User: How does this nanobody sit on its target, a bacterial WYL domain-containing protein?

Target: MNYQILDTIKQAARSRQVLRIIYIEKDGTSEGWRYVEPYSFSKDEGEQGLFAWDRAKNGIRRFFIDRISQAEISSETYTPRYQIEIL

Starting nanobody: QVQLVESGGGLVQPGRSLRLSCAASGYKGPILYMAWYRQAPGKQRELVASIDILGDTKYADSVKGRFTISRDNGKNTVYLQMNSLKPEDTAVYYCNVRSSEYWGQGTQVTVSS

Predicted complex (target, then binder):
């Protein structure tokens, strides 16, 4: 577990700030930086996930936190589409 | 303010079925993740089943094959279908939205001859 990335996600959600991430797909590929709106965490089969709205794909998605290689808070804020459940 | 209301509990004989409901109000958008927990007297509260916004479900080993969690996309309502009930399923059943400390008052399920 990368606790610095986890803390960055929590800060973004608490302040309703858009987060940009590098996500490594299961096959090892990446679409580069993606802008996401974080909402909630999940635990699923031993992996902790993040439910976040992917702005480029216009949809909610689960991102497994261990596959997030980089996370940065952007200067943009968002109006929540879902209940923010990250404390 | 988020409010969760459980219903559908009761007293039934072993082998019978019950359907529990959890209606959410004040929740922003569709429920992202909801879980059913249960607590029997003198025992710790335990996870029974969960469902998320993507439709993925998880079940405790003790209820697999007998219980089914589902959701109504139009009503922010989730259900627990409990088939083949056993005396060990006797408990107060609670719904809970993940990171929220909000819990309803629960609904009693009693399975007894």
């Amino acid at each position: 577990m990368n606790y610095q990335i986890l803390d960055t996600i929590k800060q973004a959600a608490r302040s309703r700030q858009v987060l940009r991430i590098i996500y490594i797909e299961k096959d090892g590929t990446s679409e580069g930086w993606r802008y996401v709106e974080p909402y909630s965490f999940s635990k699923d089969e031993g992996e902790q996930g993040l439910f976040a709205w992917d702005r480029a794909k216009n949809g909610i998605r689960r991102f497994f936190i261990d596959r997030i290689s980089q996370a940065e808070i952007s200067s943009e804020t968002y109006t929540p589409r879902y209940q923010i459940e990250i404390l | 303010q988020v409010q969760l209301v459980e219903s559908g509990g009761g007293l039934v004989q072993p082998g019978r079925s019950l359907r529990l409901s959890c209606a959410a109000s004040g929740y922003k958008g569709p429920i992202l993740y909801m879980a059913w927990y249960r607590q029997a007297p003198g025992k710790q509260r335990e996870l029974v089943a969960s469902i998320d916004i993507l439709g993925d479900t998880k079940y405790a080993d003790s209820v697999k094959g007998r219980f089914t969690i589902s959701r109504d996309n139009g009503k922010n309502t989730v259900y627990l279908q409990m088939n083949s009930l056993k005396p060990e399923d006797t408990a107060v059943y609670y719904c809970n939205v993940r990171s929220s400390e909000y819990w309803g008052q629960g609904t009693q399920v009693t399975v007894s001859s």

Expert: All structures and outcomes here are model predictions, not experimental findings. Numbering runs sequentially along each chain rather than following an antibody scheme.

In CDR1, Leu32 rests on the target's Tyr39, Ser40, Ile60 and Tyr82, while Tyr27, Lys28 and Pro30 follow the target loop around Gln83. In CDR2, Ile53 and Leu54 cover target Phe51, and Asp52 and Asp56 form salt bridges with target Arg62. CDR3 reaches the target's Phe41, Ser42 and Glu85. This design is the first template, the running best against which each mutant is compared.

User: What does L32V do in CDR1?

Expert: It is predicted to be harmful. Leucine lies against the target's Tyr39, Ile60 and Tyr82, whereas the valine mutant has no reliable pose. Valine may be too short to fill this hydrophobic patch.

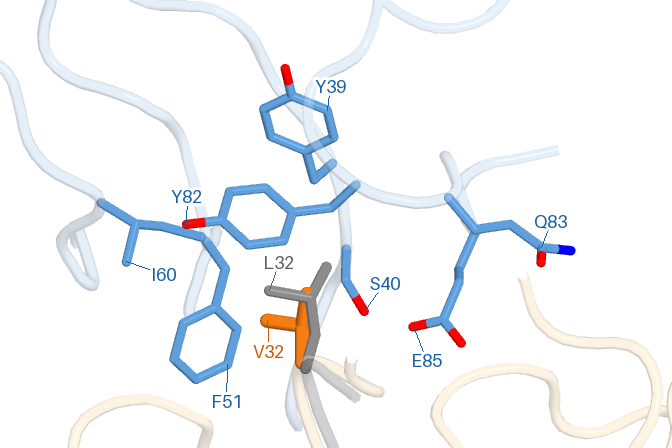
L32V near target Tyr39, Ile60 and Tyr82, with the old side chain gray, the new one orange and target residues blue. Here and below, any dashes link polar atoms that lie close in one sampled model; a bond that most other predictions lack is treated as absent in the text.

User: And I53T+L54I in CDR2?

Expert: The pair underperforms badly in silico. The original residues cover target Phe51, Ile60 and Arg62, and the mutant cannot be placed with confidence. Threonine's polarity or isoleucine's different branching could spoil that fit.

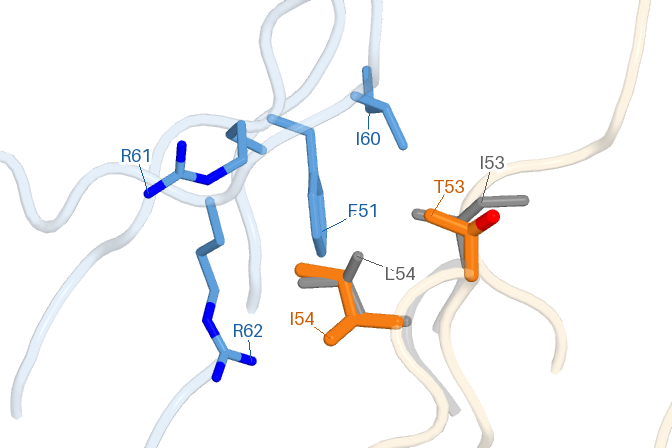
I53T+L54I beside target Phe51, Ile60 and Arg62.

User: What about Y27F in CDR1?

Expert: It is predicted to be harmless, and the template stays. Removing the hydroxyl ends the hydrogen bond to target Glu85, but the ring still touches target Gln83. That bond seems dispensable.

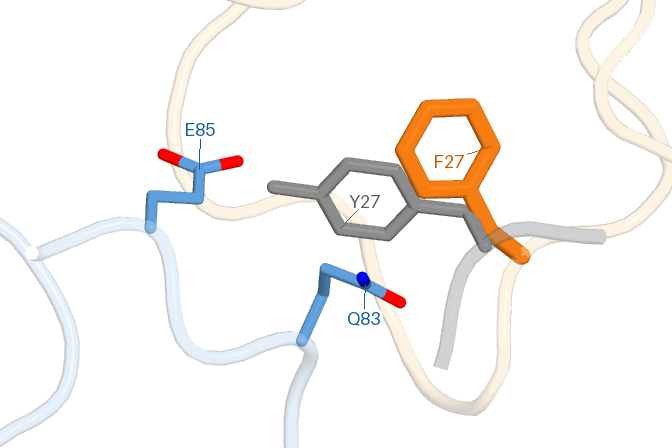
Y27F beside target Gln83 and Glu85.

User: How does L32I+Y33H fare, also in CDR1?

Expert: This mutant is predicted to bind much more tightly and becomes the template. Ile32 keeps leucine's contacts and adds target Phe51. Where Tyr33 had no stable partner, His33 hydrogen-bonds to target Ser40 and the Phe41 backbone, and leans on Phe51. A compact polar ring plausibly suits this strand, though the gain belongs to the pair.

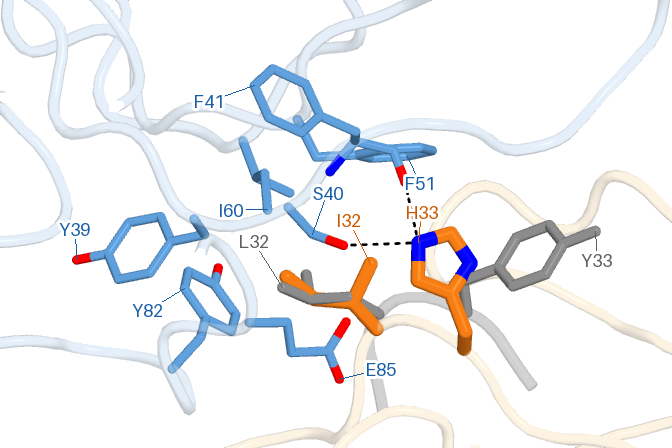
L32I+Y33H among target Tyr39, Ser40, Phe41 and Phe51.

User: What happens with K28S+G29P in the same loop?

Expert: Predicted binding is about unchanged, so neither is kept. Ser28 trades lysine's backbone pairing with target Gln83 for another hydrogen bond to that residue. Pro29 settles against target Tyr82 and Gln83, where glycine only grazed Arg81. The contacts shift without evident benefit.

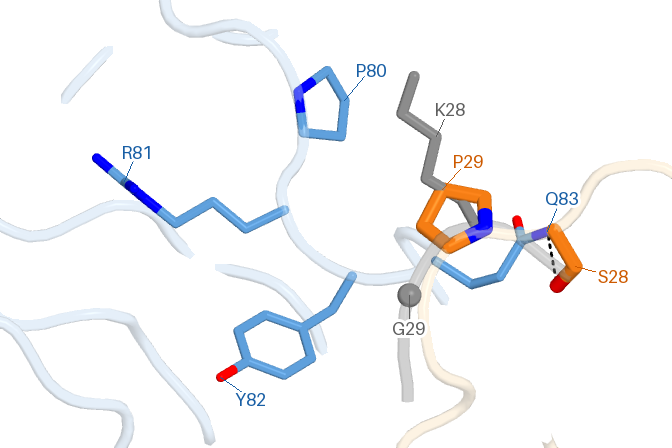
K28S+G29P along target Arg81, Tyr82 and Gln83.

User: And I32V+D56L, spanning CDR1 and CDR2?

Expert: It is predicted to be very harmful, and no dependable pose emerges. Ile32 sits amid the target's aromatic residues, while Asp56 only brushes target Arg62. The earlier valine result points toward position 32, but Leu56 may contribute.

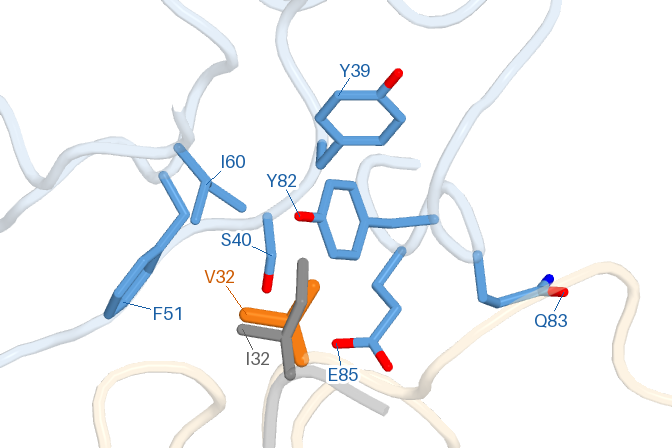
I32V near target Tyr39, Phe51, Ile60 and Tyr82.

User: What does P30I do in CDR1?

Expert: It performs on a par with the template in silico and is not adopted. Isoleucine rests on target Tyr82 as proline does, suggesting that either nonpolar side chain serves.

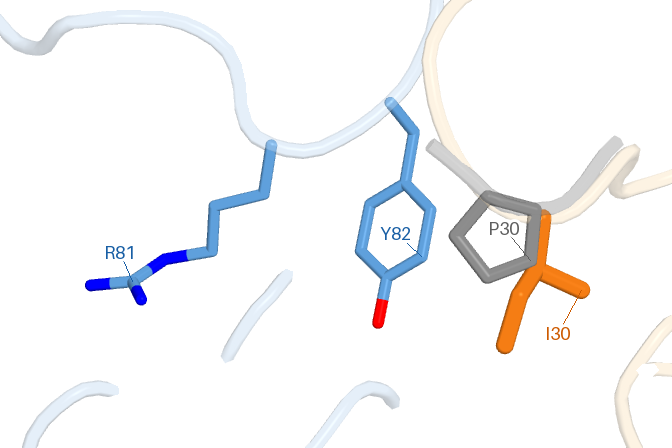
P30I beside target Arg81 and Tyr82.

User: How about I53V+S99L, in CDR2 and CDR3?

Expert: This pair outperforms the template in silico and replaces it. Val53 retains isoleucine's contacts with target Phe51, Ile60 and Tyr82. Leu99 touches target Glu85, as serine did, and extends to Leu87. The backbones of binder Pro30 and Ile32 also gain hydrogen bonds to target Gln83 and Glu85, respectively. Better seating of CDR1 may explain the gain, but neither substitution is isolated.

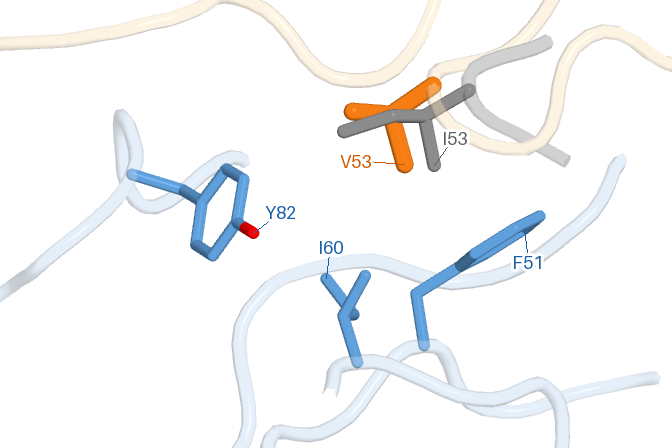
I53V against target Phe51, Ile60 and Tyr82.

User: What about K28S alone?

Expert: It is predicted to be harmless but no improvement, so lysine stays. Serine preserves the backbone hydrogen bond to target Gln83 and adds one through its hydroxyl, while binder Lys58 loses a salt bridge to target Asp44.

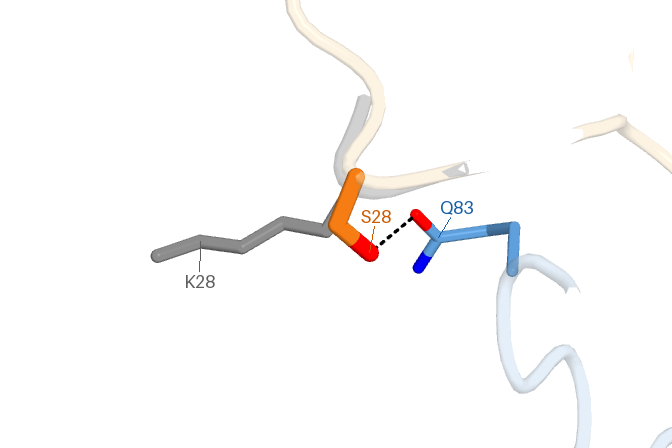
K28S beside target Gln83.

User: And I32R?

Expert: The mutant is predicted to bind far more weakly. Isoleucine nestles among target Tyr39, Phe51 and Tyr82; with arginine, the pose is uncertain. Burying a long, charged side chain there is probably costly.

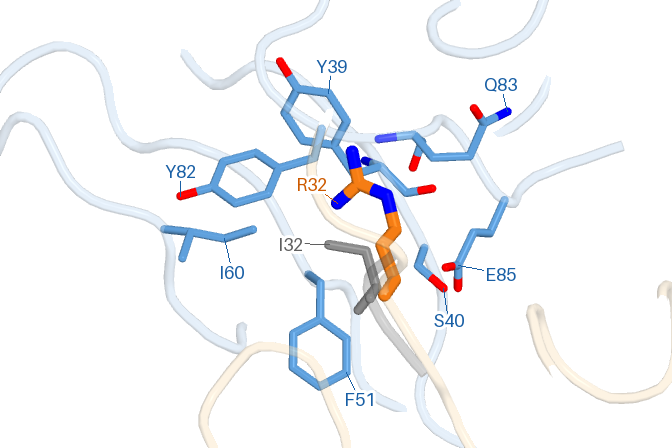
I32R laid onto the template's pose, near target Tyr39, Phe51 and Tyr82.

User: What does D52W do in CDR2?

Expert: It underperforms by a wide margin in silico. Aspartate touches target Phe51 and pairs with Arg62, and the tryptophan mutant finds no convincing placement. Added bulk and lost charge are both possible causes.

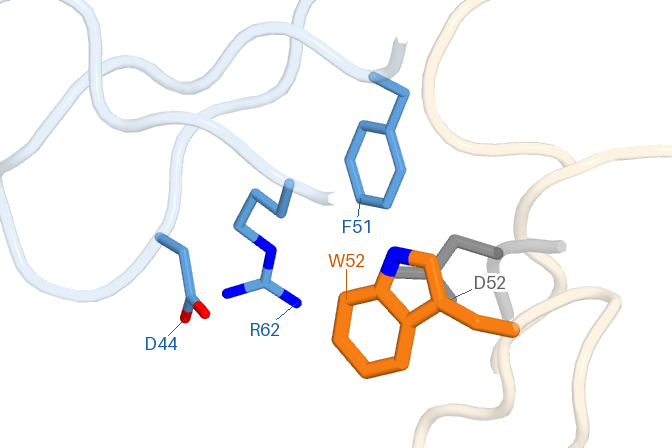
D52W near target Asp44, Phe51 and Arg62.

User: How does I32Y fare?

Expert: It is predicted to be strongly harmful. Tyrosine keeps much of isoleucine's packing and hydrogen-bonds to the target's Gln83 backbone, but loses target Tyr82. Binder His33 also loses its bonds to target Ser40 and Phe41, so the larger ring may push its neighbor out of place.

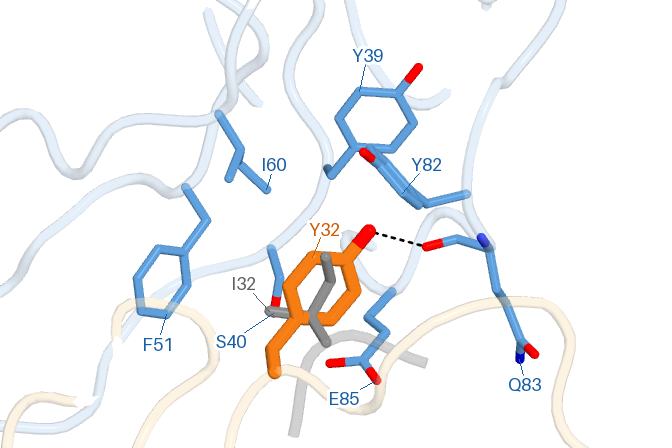
I32Y among target Tyr39, Phe51, Tyr82 and Gln83.

User: And I31N, next door in CDR1?

Expert: Predicted binding is much weaker, with no trustworthy pose. Ile31 only skims target Gln83 and Glu85, so its contacts don't explain this. It may support the loop's shape.

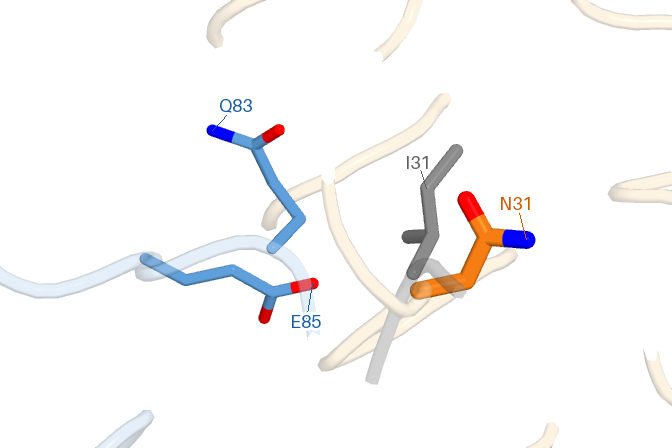
I31N laid onto the template's pose, near target Gln83 and Glu85.

User: What about H33N?

Expert: This mutant falls far short of the template in silico. Asparagine keeps the hydrogen bond to target Ser40, but lacks histidine's bonds to the Phe41 backbone and Glu85, and its packing on Phe51. Polarity alone appears insufficient.

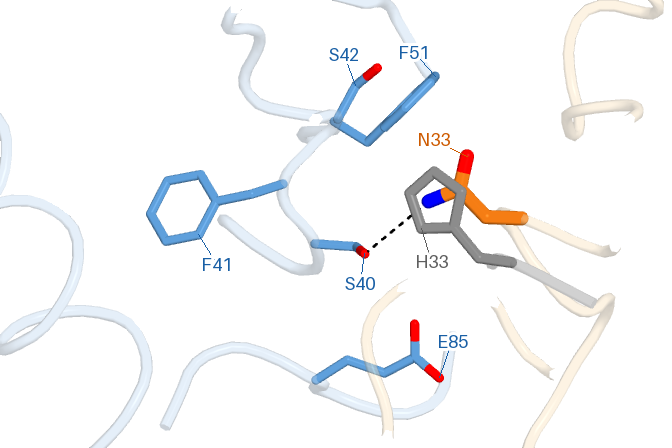
H33N beside target Ser40, Phe41 and Phe51.

User: And H33I+V53I?

Expert: Together they are predicted to be very harmful. Ile33 touches target Ser42 and Phe51 but makes none of histidine's hydrogen bonds. Ile53 has the same partners as valine and appeared in earlier templates, making position 33 the likelier cause.

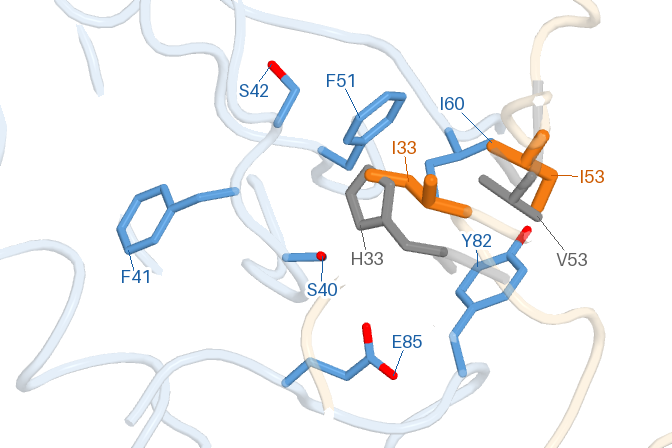
H33I+V53I near target Ser40, Phe41, Phe51 and Ile60.

User: What happens with K28Q+G29I in CDR1?

Expert: The pair underperforms severely in silico, leaving the pose unresolved. In the template, the Lys28 backbone bonds to target Gln83, and Gly29 lies lightly against target Tyr82 and Gln83. A branched residue at 29 might distort the loop, although glutamine's part is unknown.

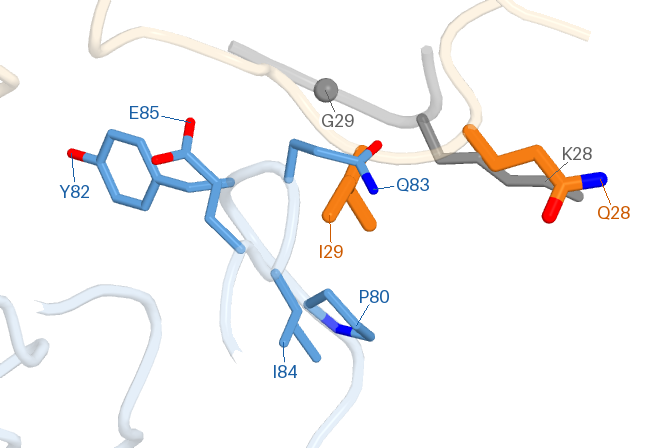
K28Q+G29I laid onto the template's pose, along target Tyr82 and Gln83.

User: What does R98A do in CDR3?

Expert: It is predicted to be helpful and gives the new template. Arginine hydrogen-bonds to the target's Phe41 backbone but sits near positively charged Lys43. Alanine touches only target Glu85. Target Lys43 now hydrogen-bonds to framework Tyr37 and meets binder Leu99, which leaves Glu85 and Leu87. Relief of charge repulsion probably outweighs the lost bond.

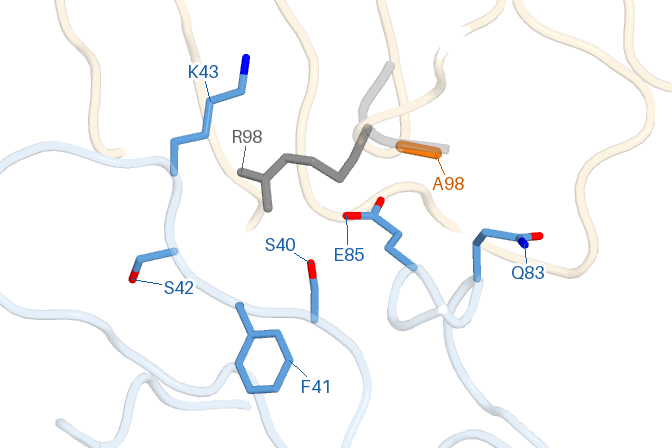
R98A near target Phe41, Lys43 and Glu85.

User: How about I32H+D52L?

Expert: This mutant is predicted to bind far more weakly and has no well-defined pose. Histidine brings polarity to Ile32's place among the target's aromatic rings, while leucine replaces the small, charged Asp52 beside target Phe51. Either could be responsible.

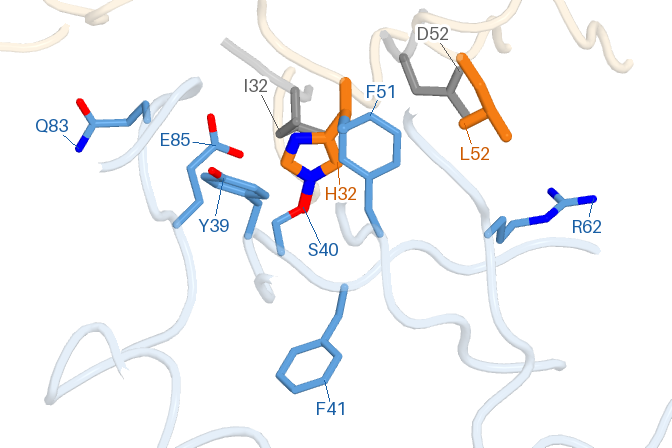
I32H+D52L near target Tyr39, Phe51 and Arg62.

User: And G29P+D52Y?

Expert: It is predicted to be highly harmful. Pro29 loses glycine's light contact with the target. Tyr52 reaches beyond target Phe51 to Ser42 and bonds to the Phe41 backbone, while binder His33 loses its bond to target Ser40. Since Pro29 was tolerated in an earlier mutant, crowding by tyrosine seems more likely.

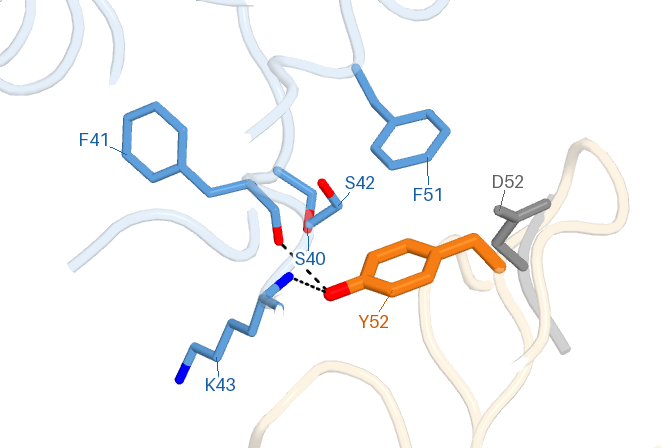
D52Y beside target Phe41, Ser42 and Phe51.

User: Which design is best overall?

Expert: The one carrying L32I+Y33H+I53V+R98A+S99L. It far outperforms the starting nanobody in silico, with a confidently predicted interface.

Final nanobody: QVQLVESGGGLVQPGRSLRLSCAASGYKGPIIHMAWYRQAPGKQRELVASIDVLGDTKYADSVKGRFTISRDNGKNTVYLQMNSLKPEDTAVYYCNVALSEYWGQGTQVTVSS

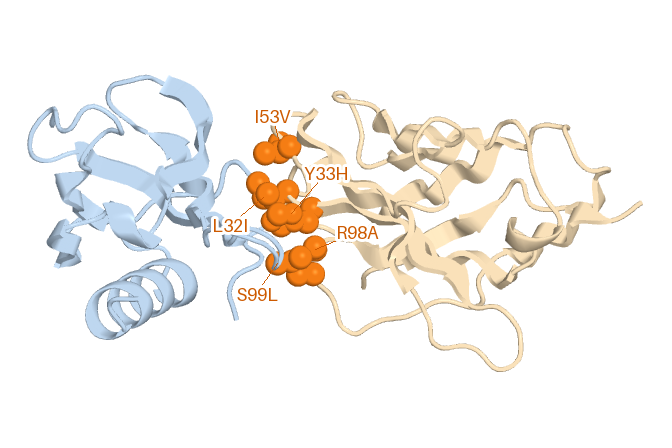
The final complex, with the target pale blue, the binder pale orange and side chains that differ from the start as orange spheres.

User: What does this target want from a binder?

Expert: The predictions favor an interface built on binder positions 32 and 33. Position 32 suits isoleucine or leucine against target Tyr39 and Tyr82, while valine, tyrosine and arginine fare poorly. Position 33 favors histidine, which both hydrogen-bonds to target Ser40 and Phe41 and packs on Phe51.

In CDR2, they favor valine or isoleucine at 53 and leucine at 54 over target Phe51 and Ile60, with aspartate rather than a bulky residue at 52. In CDR3, they favor alanine at 98 alongside leucine at 99, avoiding positive charge near target Lys43. Positions 27, 28 and 30 tolerate some change along the target's Gln83 loop, but Ile31 is best kept despite its slight contact.